# Interface edits to a minibinder against a phage XkdN-like protein

The target is a phage XkdN-like protein from Eubacteriales.

Target sequence: MEQNKEDVFKRFLAKAEKRAEEKKIHRTCLVRVPSMDERIRIRGLSKQEIAEVSEIDNTDDPYAGDKYSVYIATVEPDLKAVAKQMKEDGNIQEYTDVVDIFEIYEIRQMAEKIMELSGVSGKNKIEVIEESLKN

Starting binder sequence: MSVDEIARRLQRRAREAAREEFGDFYRTPLGRAYYAFRAFVFLLYDAKQAGKVTKEEAKRLRKEFRRQLFSNV

A model of the two together, with the target as the first chain:
Amino acid sequence: MEQNKEDVFKRFLAKAEKRAEEKKIHRTCLVRVPSMDERIRIRGLSKQEIAEVSEIDNTDDPYAGDKYSVYIATVEPDLKAVAKQMKEDGNIQEYTDVVDIFEIYEIRQMAEKIMELSGVSGKNKIEVIEESLKN
Amino acid sequence: MSVDEIARRLQRRAREAAREEFGDFYRTPLGRAYYAFRAFVFLLYDAKQAGKVTKEEAKRLRKEFRRQLFSNV
């Protein structure tokens, strides 16, 4: 079958333009958190934000990075506003402590989904169609 | 076993765990660094709780591995 170079170009261009537009927005998803019976909207992180997560240093809590990612990535409800109120009420010491209202397994699962939304994990792979021997 | 040898074993195990769980071929350089580092944090915590490294050693090893992993991302 003859492939028209203009058709291939137009098809790829259309896909490229769609992809560029999709990359301008954060991916989000809505998750149900069983312990609170609440629906929570989370987003993916930028490259800089992922680096910030890795900088969280708490030798007494190996989940501190996961907790930080949940804190910054929760867009609904406004978890930062909740944290401010709880700190003012004396219920938490640091703003990120608000995340402790969730169970550890929920924090793990949210953090993993956040990273999936960030595009740093995935199941898709390229398919090699043709190759030649090289030594 | 020296602290440096413990660190090397934990670093290797962290990279292996991340590869097994998330697949090495489909991860961006950033994702590979993140998941290897995350696995290391948990392994290092276990080593500290078992008395194999001190708190100060754990802080140093964590910083060193983070620097190593994120230097090229």

All structures are computed, and every statement about binding is a prediction drawn from a modelled interface, not a measurement.

## 1. Candidate R27→Q

Binder R27, in the loop between helices 1 and 2, has no consistent contact with the target. With R27→Q, predicted affinity rises, and this candidate becomes the baseline.

Q27 only grazes target V120 and S121, but neighbouring binder Y26 gains a backbone-to-backbone hydrogen bond with target G122. Binder K55 loses its salt bridge to target D60. The benefit may be indirect, with a shorter, uncharged side chain letting the two loops settle together.

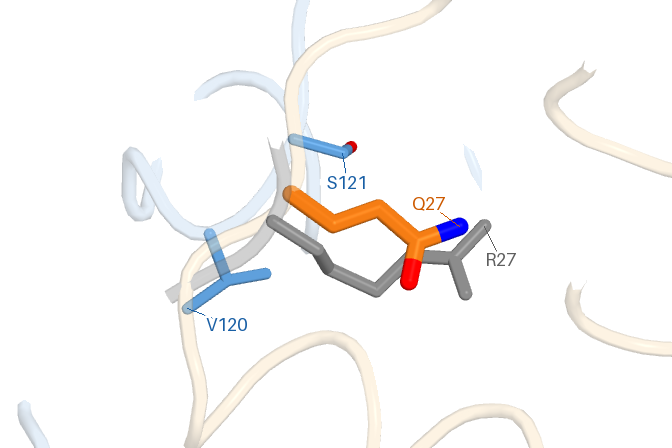
R27→Q beside target V120 and S121, with the old side chain in gray, the new one in orange and target residues in blue. In every panel, a dashed line is a polar contact in that particular model; a bond that most other predictions lack is treated as absent in the text.

## 2. Candidate E21→R, Y35→L, K59→N

Binder E21 (helix 1) lies near the like-charged target E112, Y35 (helix 2) rests against target M115, and K59 (helix 3) meets target T59. The three edits bring a large predicted loss and are dropped.

R21 forms a salt bridge with target E112, and N59 still meets T59, but L35 leaves M115 and only brushes target S121. Lost aromatic packing plausibly outweighs the new charge pair, although no edit is isolated.

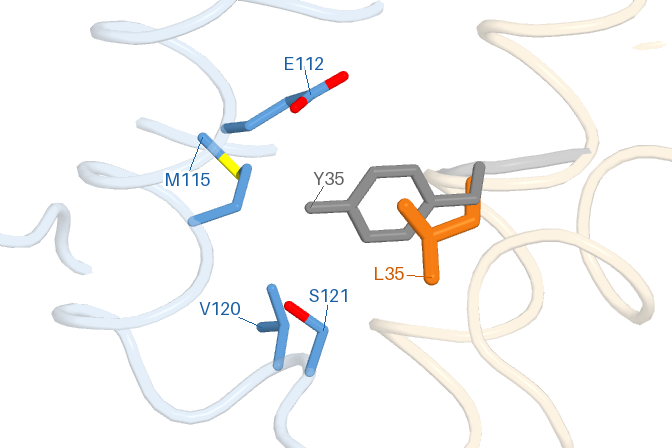
Y35→L with target E112, M115, V120 and S121.

## 3. Candidate F22→Q, Y45→T, F70→D

In the baseline, F22 (helix 1) contacts target S121, Y45 (helix 2) lies against target D60 and P62, and F70 (helix 3) covers target S54. Replacing all three is predicted to be strongly deleterious, so the baseline stands.

The binder cannot be placed reliably on the target, leaving no new contacts to interpret. Exchanging aromatic rings for smaller polar groups on every helix may remove too much packing.

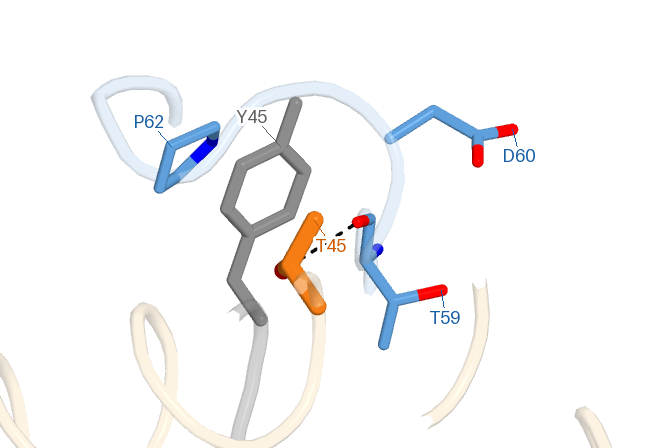
Y45→T with target T59, D60 and P62.

## 4. Candidate Y35→R, F42→L, R62→H

On binder helix 2, Y35 contacts target M115, and F42 contacts target P62 and Y63. On helix 3, R62 lies against target D57, forms a salt bridge with it and hydrogen-bonds to the target I56 backbone. The modelled interface deteriorates sharply, and the edits are discarded.

R35 pairs with target E112, L42 keeps the partners of F42, and H62 merely rests on target N58. Binder D24 also gains a salt bridge to target K125. New charge pairs again fail to rescue a design lacking Y35, though losing the R62 bonds may matter too.

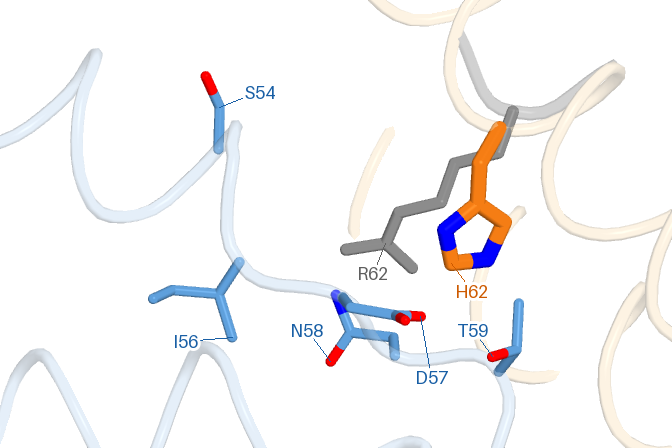
R62→H near target I56, D57 and N58.

## 5. Candidate F25→H, R62→K, F70→H

Binder loop residue F25 touches target K123, R62 engages target I56 and D57, and F70 covers target S54. Predicted affinity falls with these edits, and the baseline is retained.

H25 contacts target G122 and K123. K62 preserves the D57 salt bridge without the backbone bond, and H70 scarcely reaches S54. Binder R66 also loses its hydrogen bonds to target A51 and S54. A looser fit around S54 is a likely contributor.

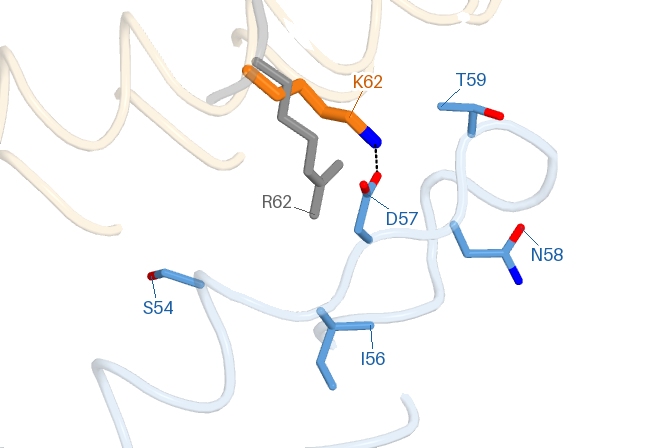
R62→K alongside target S54, I56 and D57.

## 6. Candidate R66→N

Binder R66, on helix 3, lies across target S54 and E55, hydrogen-bonding to S54 and the A51 backbone and forming a salt bridge with E55. R66→N is predicted to be neutral and is not carried forward.

N66 hydrogen-bonds to both the side chain and the backbone of target S54, while binder K55 regains its salt bridge to target D60. These bonds may offset the losses, and the E55 pairing appears dispensable.

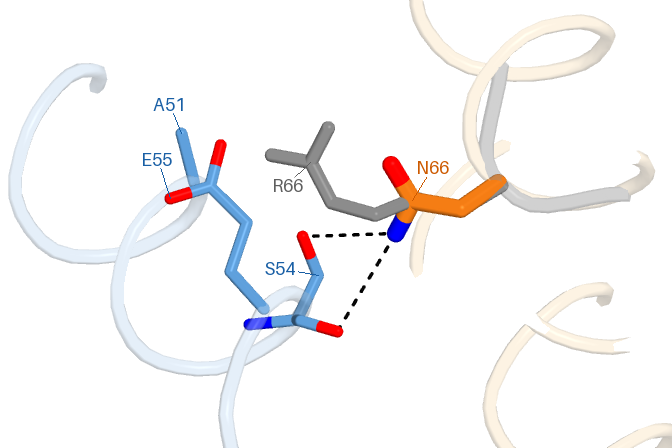
R66→N with target A51, S54 and E55.

## 7. Candidate Y26→F, F37→L, K48→R

Binder Y26 bonds through its backbone to target G122. On helix 2, F37 contacts target S54, while K48 touches target T59, bonds to its backbone and pairs with target D60. Predicted affinity is essentially unchanged, and the baseline stays.

F26 has no stable target contact, but L37 still meets S54, and R48 keeps the hydrogen bond and salt bridge. Binder V41 gains contact with target N58, whereas binder R62 loses its bond to target I56. Small gains and losses probably cancel.

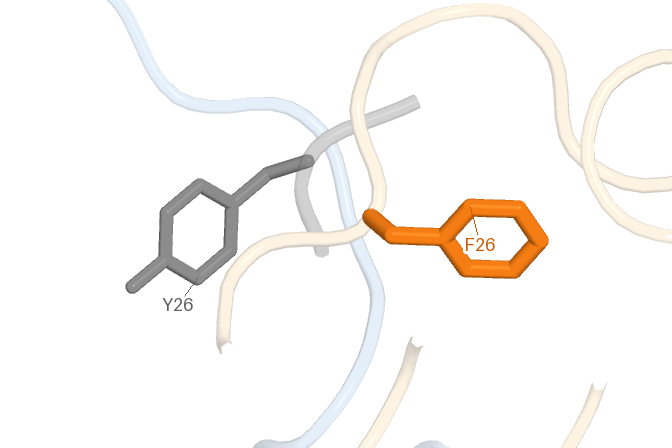
Y26→F, with the old binder superimposed on the new pose and no target residue near enough to draw.

## 8. Candidate V41→I

Binder V41, on helix 2, sits against target P62. V41→I leaves the modelled interface about as favorable as before and is not adopted.

I41 contacts the same proline. Elsewhere, binder Y34 loses contact with target I50, and binder K55 trades target T59 for a salt bridge to D60. The extra carbon seems to be accommodated without finding a new partner.

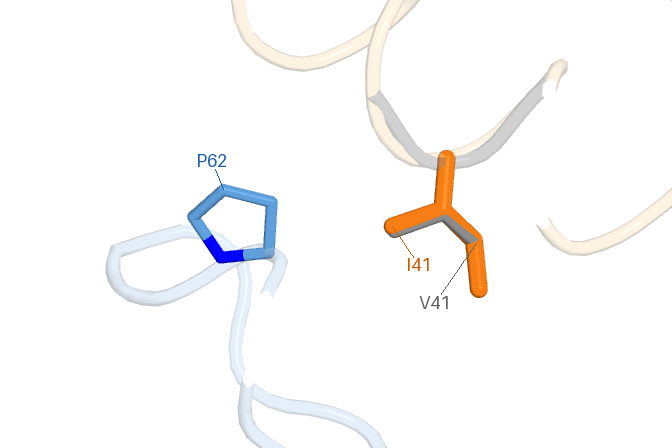
V41→I beside target P62.

## 9. Candidate F70→N

Binder F70 covers target S54 from near the end of helix 3. F70→N alone produces a predicted loss, leaving the baseline in place.

N70 makes no persistent target contact, and binder R66 loses its bond to the target A51 backbone. New polar contacts from binder K55 and R62 do not compensate. This single edit suggests that position 70 needs enough bulk to reach S54, consistent with candidates 3 and 5.

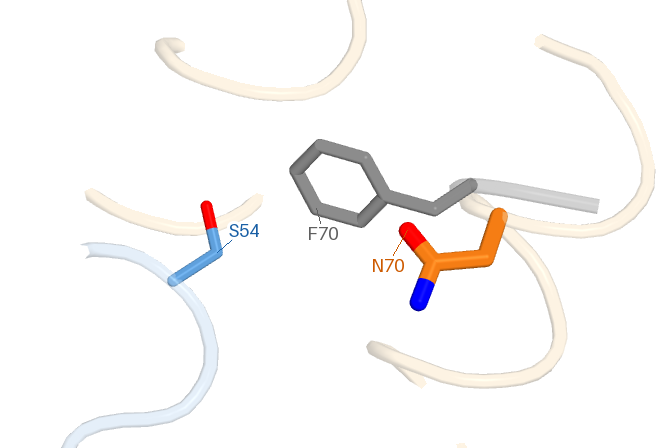
F70→N beside target S54.

## 10. Candidate F70→W

The same binder phenylalanine, resting on target S54, now becomes tryptophan. The edit is predicted to be neutral, and the baseline keeps F70.

W70 maintains the S54 contact, although backbone hydrogen bonds from binder Y26 to target G122 and from binder V73 to target K47 disappear. A large hydrophobic ring appears to suffice here, with no net advantage from enlarging it.

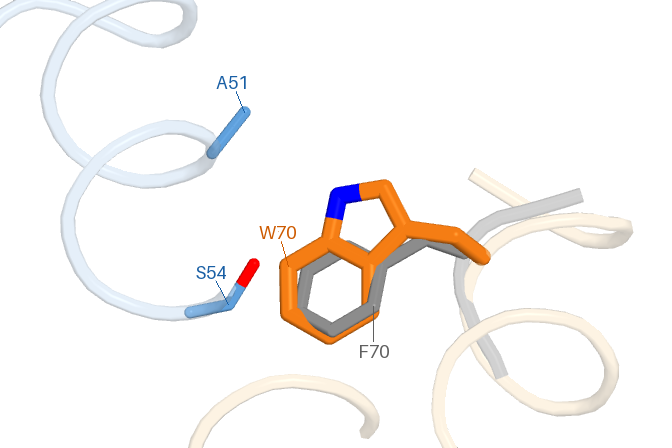
F70→W with target A51 and S54.

## 11. Candidate R66→W

Tryptophan replaces binder R66, which hydrogen-bonds to target A51 and S54 and pairs with target E55. The modelled interface deteriorates, and the edit is dropped.

W66 lies against all three residues without polar bonds, and binder Y26 loses its bond to target G122. Since asparagine is tolerated, lost charge alone is an unlikely explanation. A bulky ring may simply suit this partly acidic surface poorly.

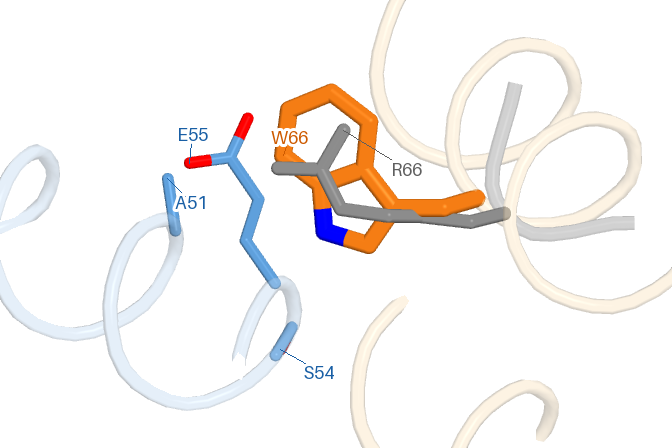
R66→W with target A51, S54 and E55.

## 12. Candidate V41→L, K55→T, K59→W

Binder V41 contacts target P62, while K55 and K59 on helix 3 both touch target T59. Predicted affinity falls steeply with this combination, so the baseline is kept.

L41 only skims P62, and T55 hardly reaches T59. W59 lies against target D57 and T59 and hydrogen-bonds to the latter. Poorer packing at the proline and the removal of positive charges beside an acidic loop may outweigh these additions, but their effects cannot be separated.

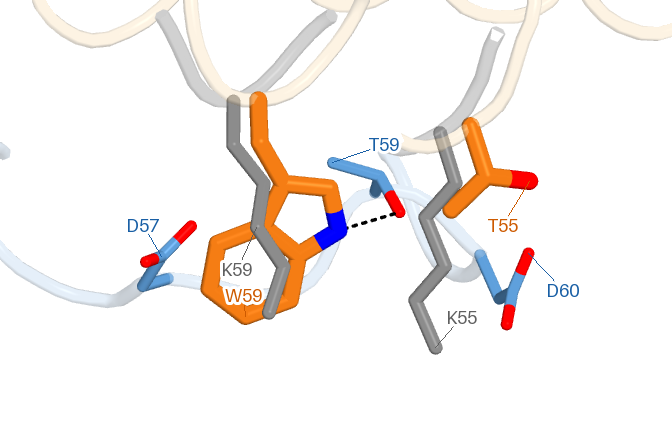
K59→W and K55→T with target D57, T59 and D60.

## 13. Candidate Y26→H, F42→W, Y45→V

Binder Y26 bonds to the target G122 backbone. Binder F42 and Y45 both contact target P62, and reach target Y63 and D60, respectively. The result is a large predicted loss, and none of the edits is retained.

No dependable binding arrangement emerges, so contacts cannot explain the outcome. Enlarging one side chain at P62 while shrinking another may spoil the fit around the proline.

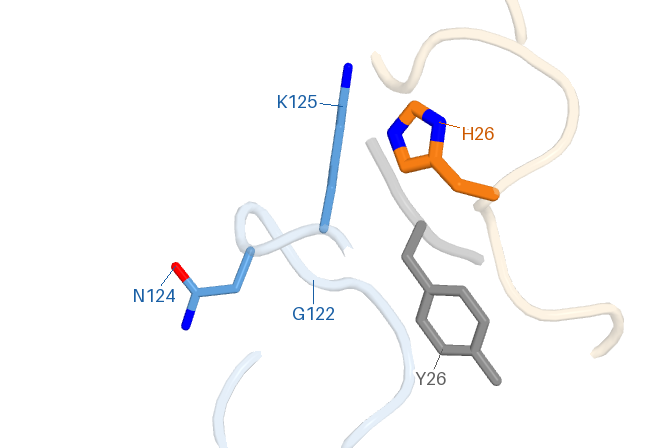
Y26→H with target G122, N124 and K125.

## 14. Candidate F22→M, Y26→R, L30→K

Binder F22 touches target S121, Y26 bonds to target G122, and L30 on helix 2 nestles among target K47, I50 and V120. Together the edits are predicted to be highly deleterious, and the baseline stands.

M22 grazes V120, and R26 bonds to the S121 backbone but approaches the target's positively charged R27. K30 has no steady partner, and binder Y34 loses target I50. Placing a charge at a hydrophobic patch is a plausible cause, perhaps compounded by repulsion between the arginines.

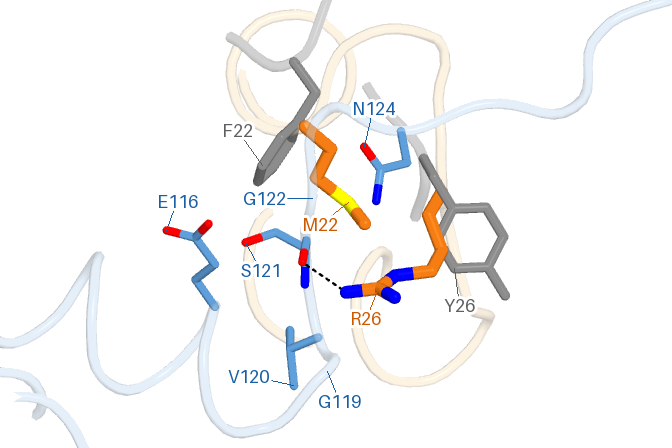
Y26→R and F22→M near target V120, S121 and G122.

## 15. Candidate F37→L, Y45→H, R62→K

Binder F37 meets target S54, Y45 contacts target D60 and P62, and R62 engages target I56 and D57. There is no clear predicted gain or loss, and the edits are not taken up.

L37 keeps the S54 contact, while H45 stays on P62 and hydrogen-bonds to the target T59 backbone. K62 gives up the salt bridge but bonds to the backbones of target S54 and I56. Retaining a ring at position 45 may distinguish this candidate from those with threonine or valine there, although all carry other edits.

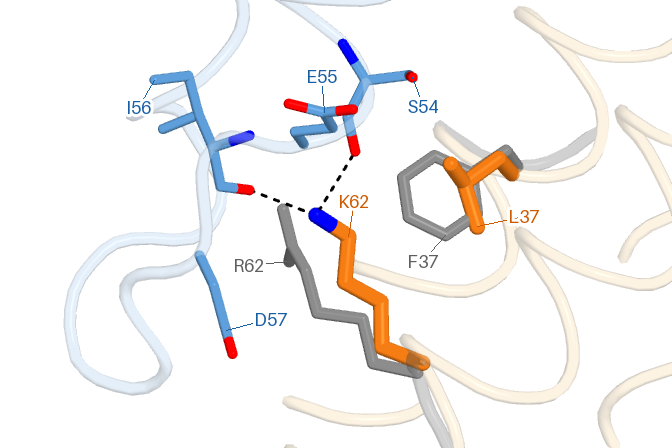
R62→K and F37→L with target S54, E55, I56 and D57.

## 16. Candidate F25→K, F37→N, K55→R

Binder F25 rests on target K123, F37 on target S54, and K55 on target T59. The modelled interface improves, and all three edits enter the baseline.

K25 contacts target G122 and K123, and N37 hydrogen-bonds to the S54 backbone. R55 stays against T59, adding a hydrogen bond to it and a salt bridge to target D60. Binder R62 gains a bond to the target N58 backbone, while binder R66 loses its hydrogen bonds and salt bridge. Better polar pairing along target S54 to D60 probably helps, but no single edit can be credited.

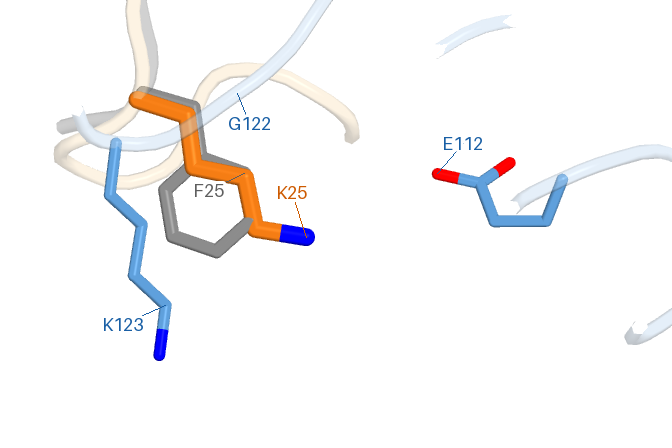
F25→K with target E112, G122 and K123.

## Final design and predicted preferences

Candidate 16 is the best design overall. It carries F25→K, R27→Q, F37→N and K55→R, with a confidently modelled interface and higher predicted affinity than the starting binder.

Final binder sequence: MSVDEIARRLQRRAREAAREEFGDKYQTPLGRAYYANRAFVFLLYDAKQAGKVTREEAKRLRKEFRRQLFSNV

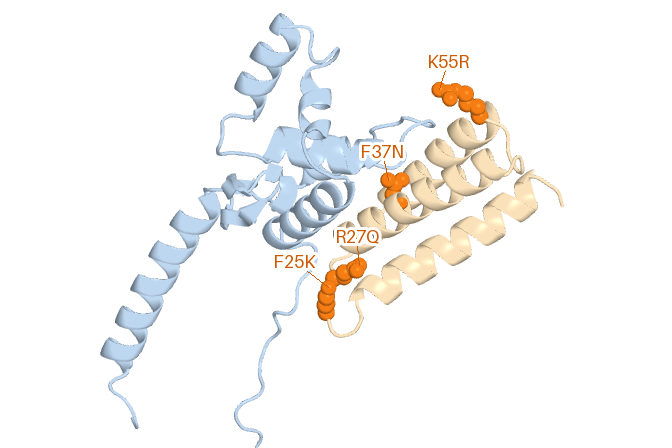
The whole final complex, with the target in pale blue, the binder in pale orange and side chains that differ from the start as orange spheres.

The predictions favor basic side chains and hydrogen-bond donors along target S54 to D60, supplied by binder N37, K48, R55 and R62, with K59 alongside. Binder R38, never edited, pairs with target D66. Near target G122, the binder loop does better with glutamine than arginine at position 27 and accepts lysine at 25.

They also favor well-fitted packing. Around target P62, this means valine or isoleucine at binder position 41, phenylalanine at 42 and a ring at 45. Binder L30 and Y34 cover the hydrophobic patch of target I50, M115 and V120, with Y35 nearby. Most of these preferences are inferred from combined edits, whereas single edits support a large aromatic residue at binder position 70 and a polar one at 66.

The changes to avoid, on these predictions, are small polar residues at binder position 70, tryptophan at 66, a charge at 30, and removal of the rings at 35 or 45. An added salt bridge is not expected to make up for lost packing.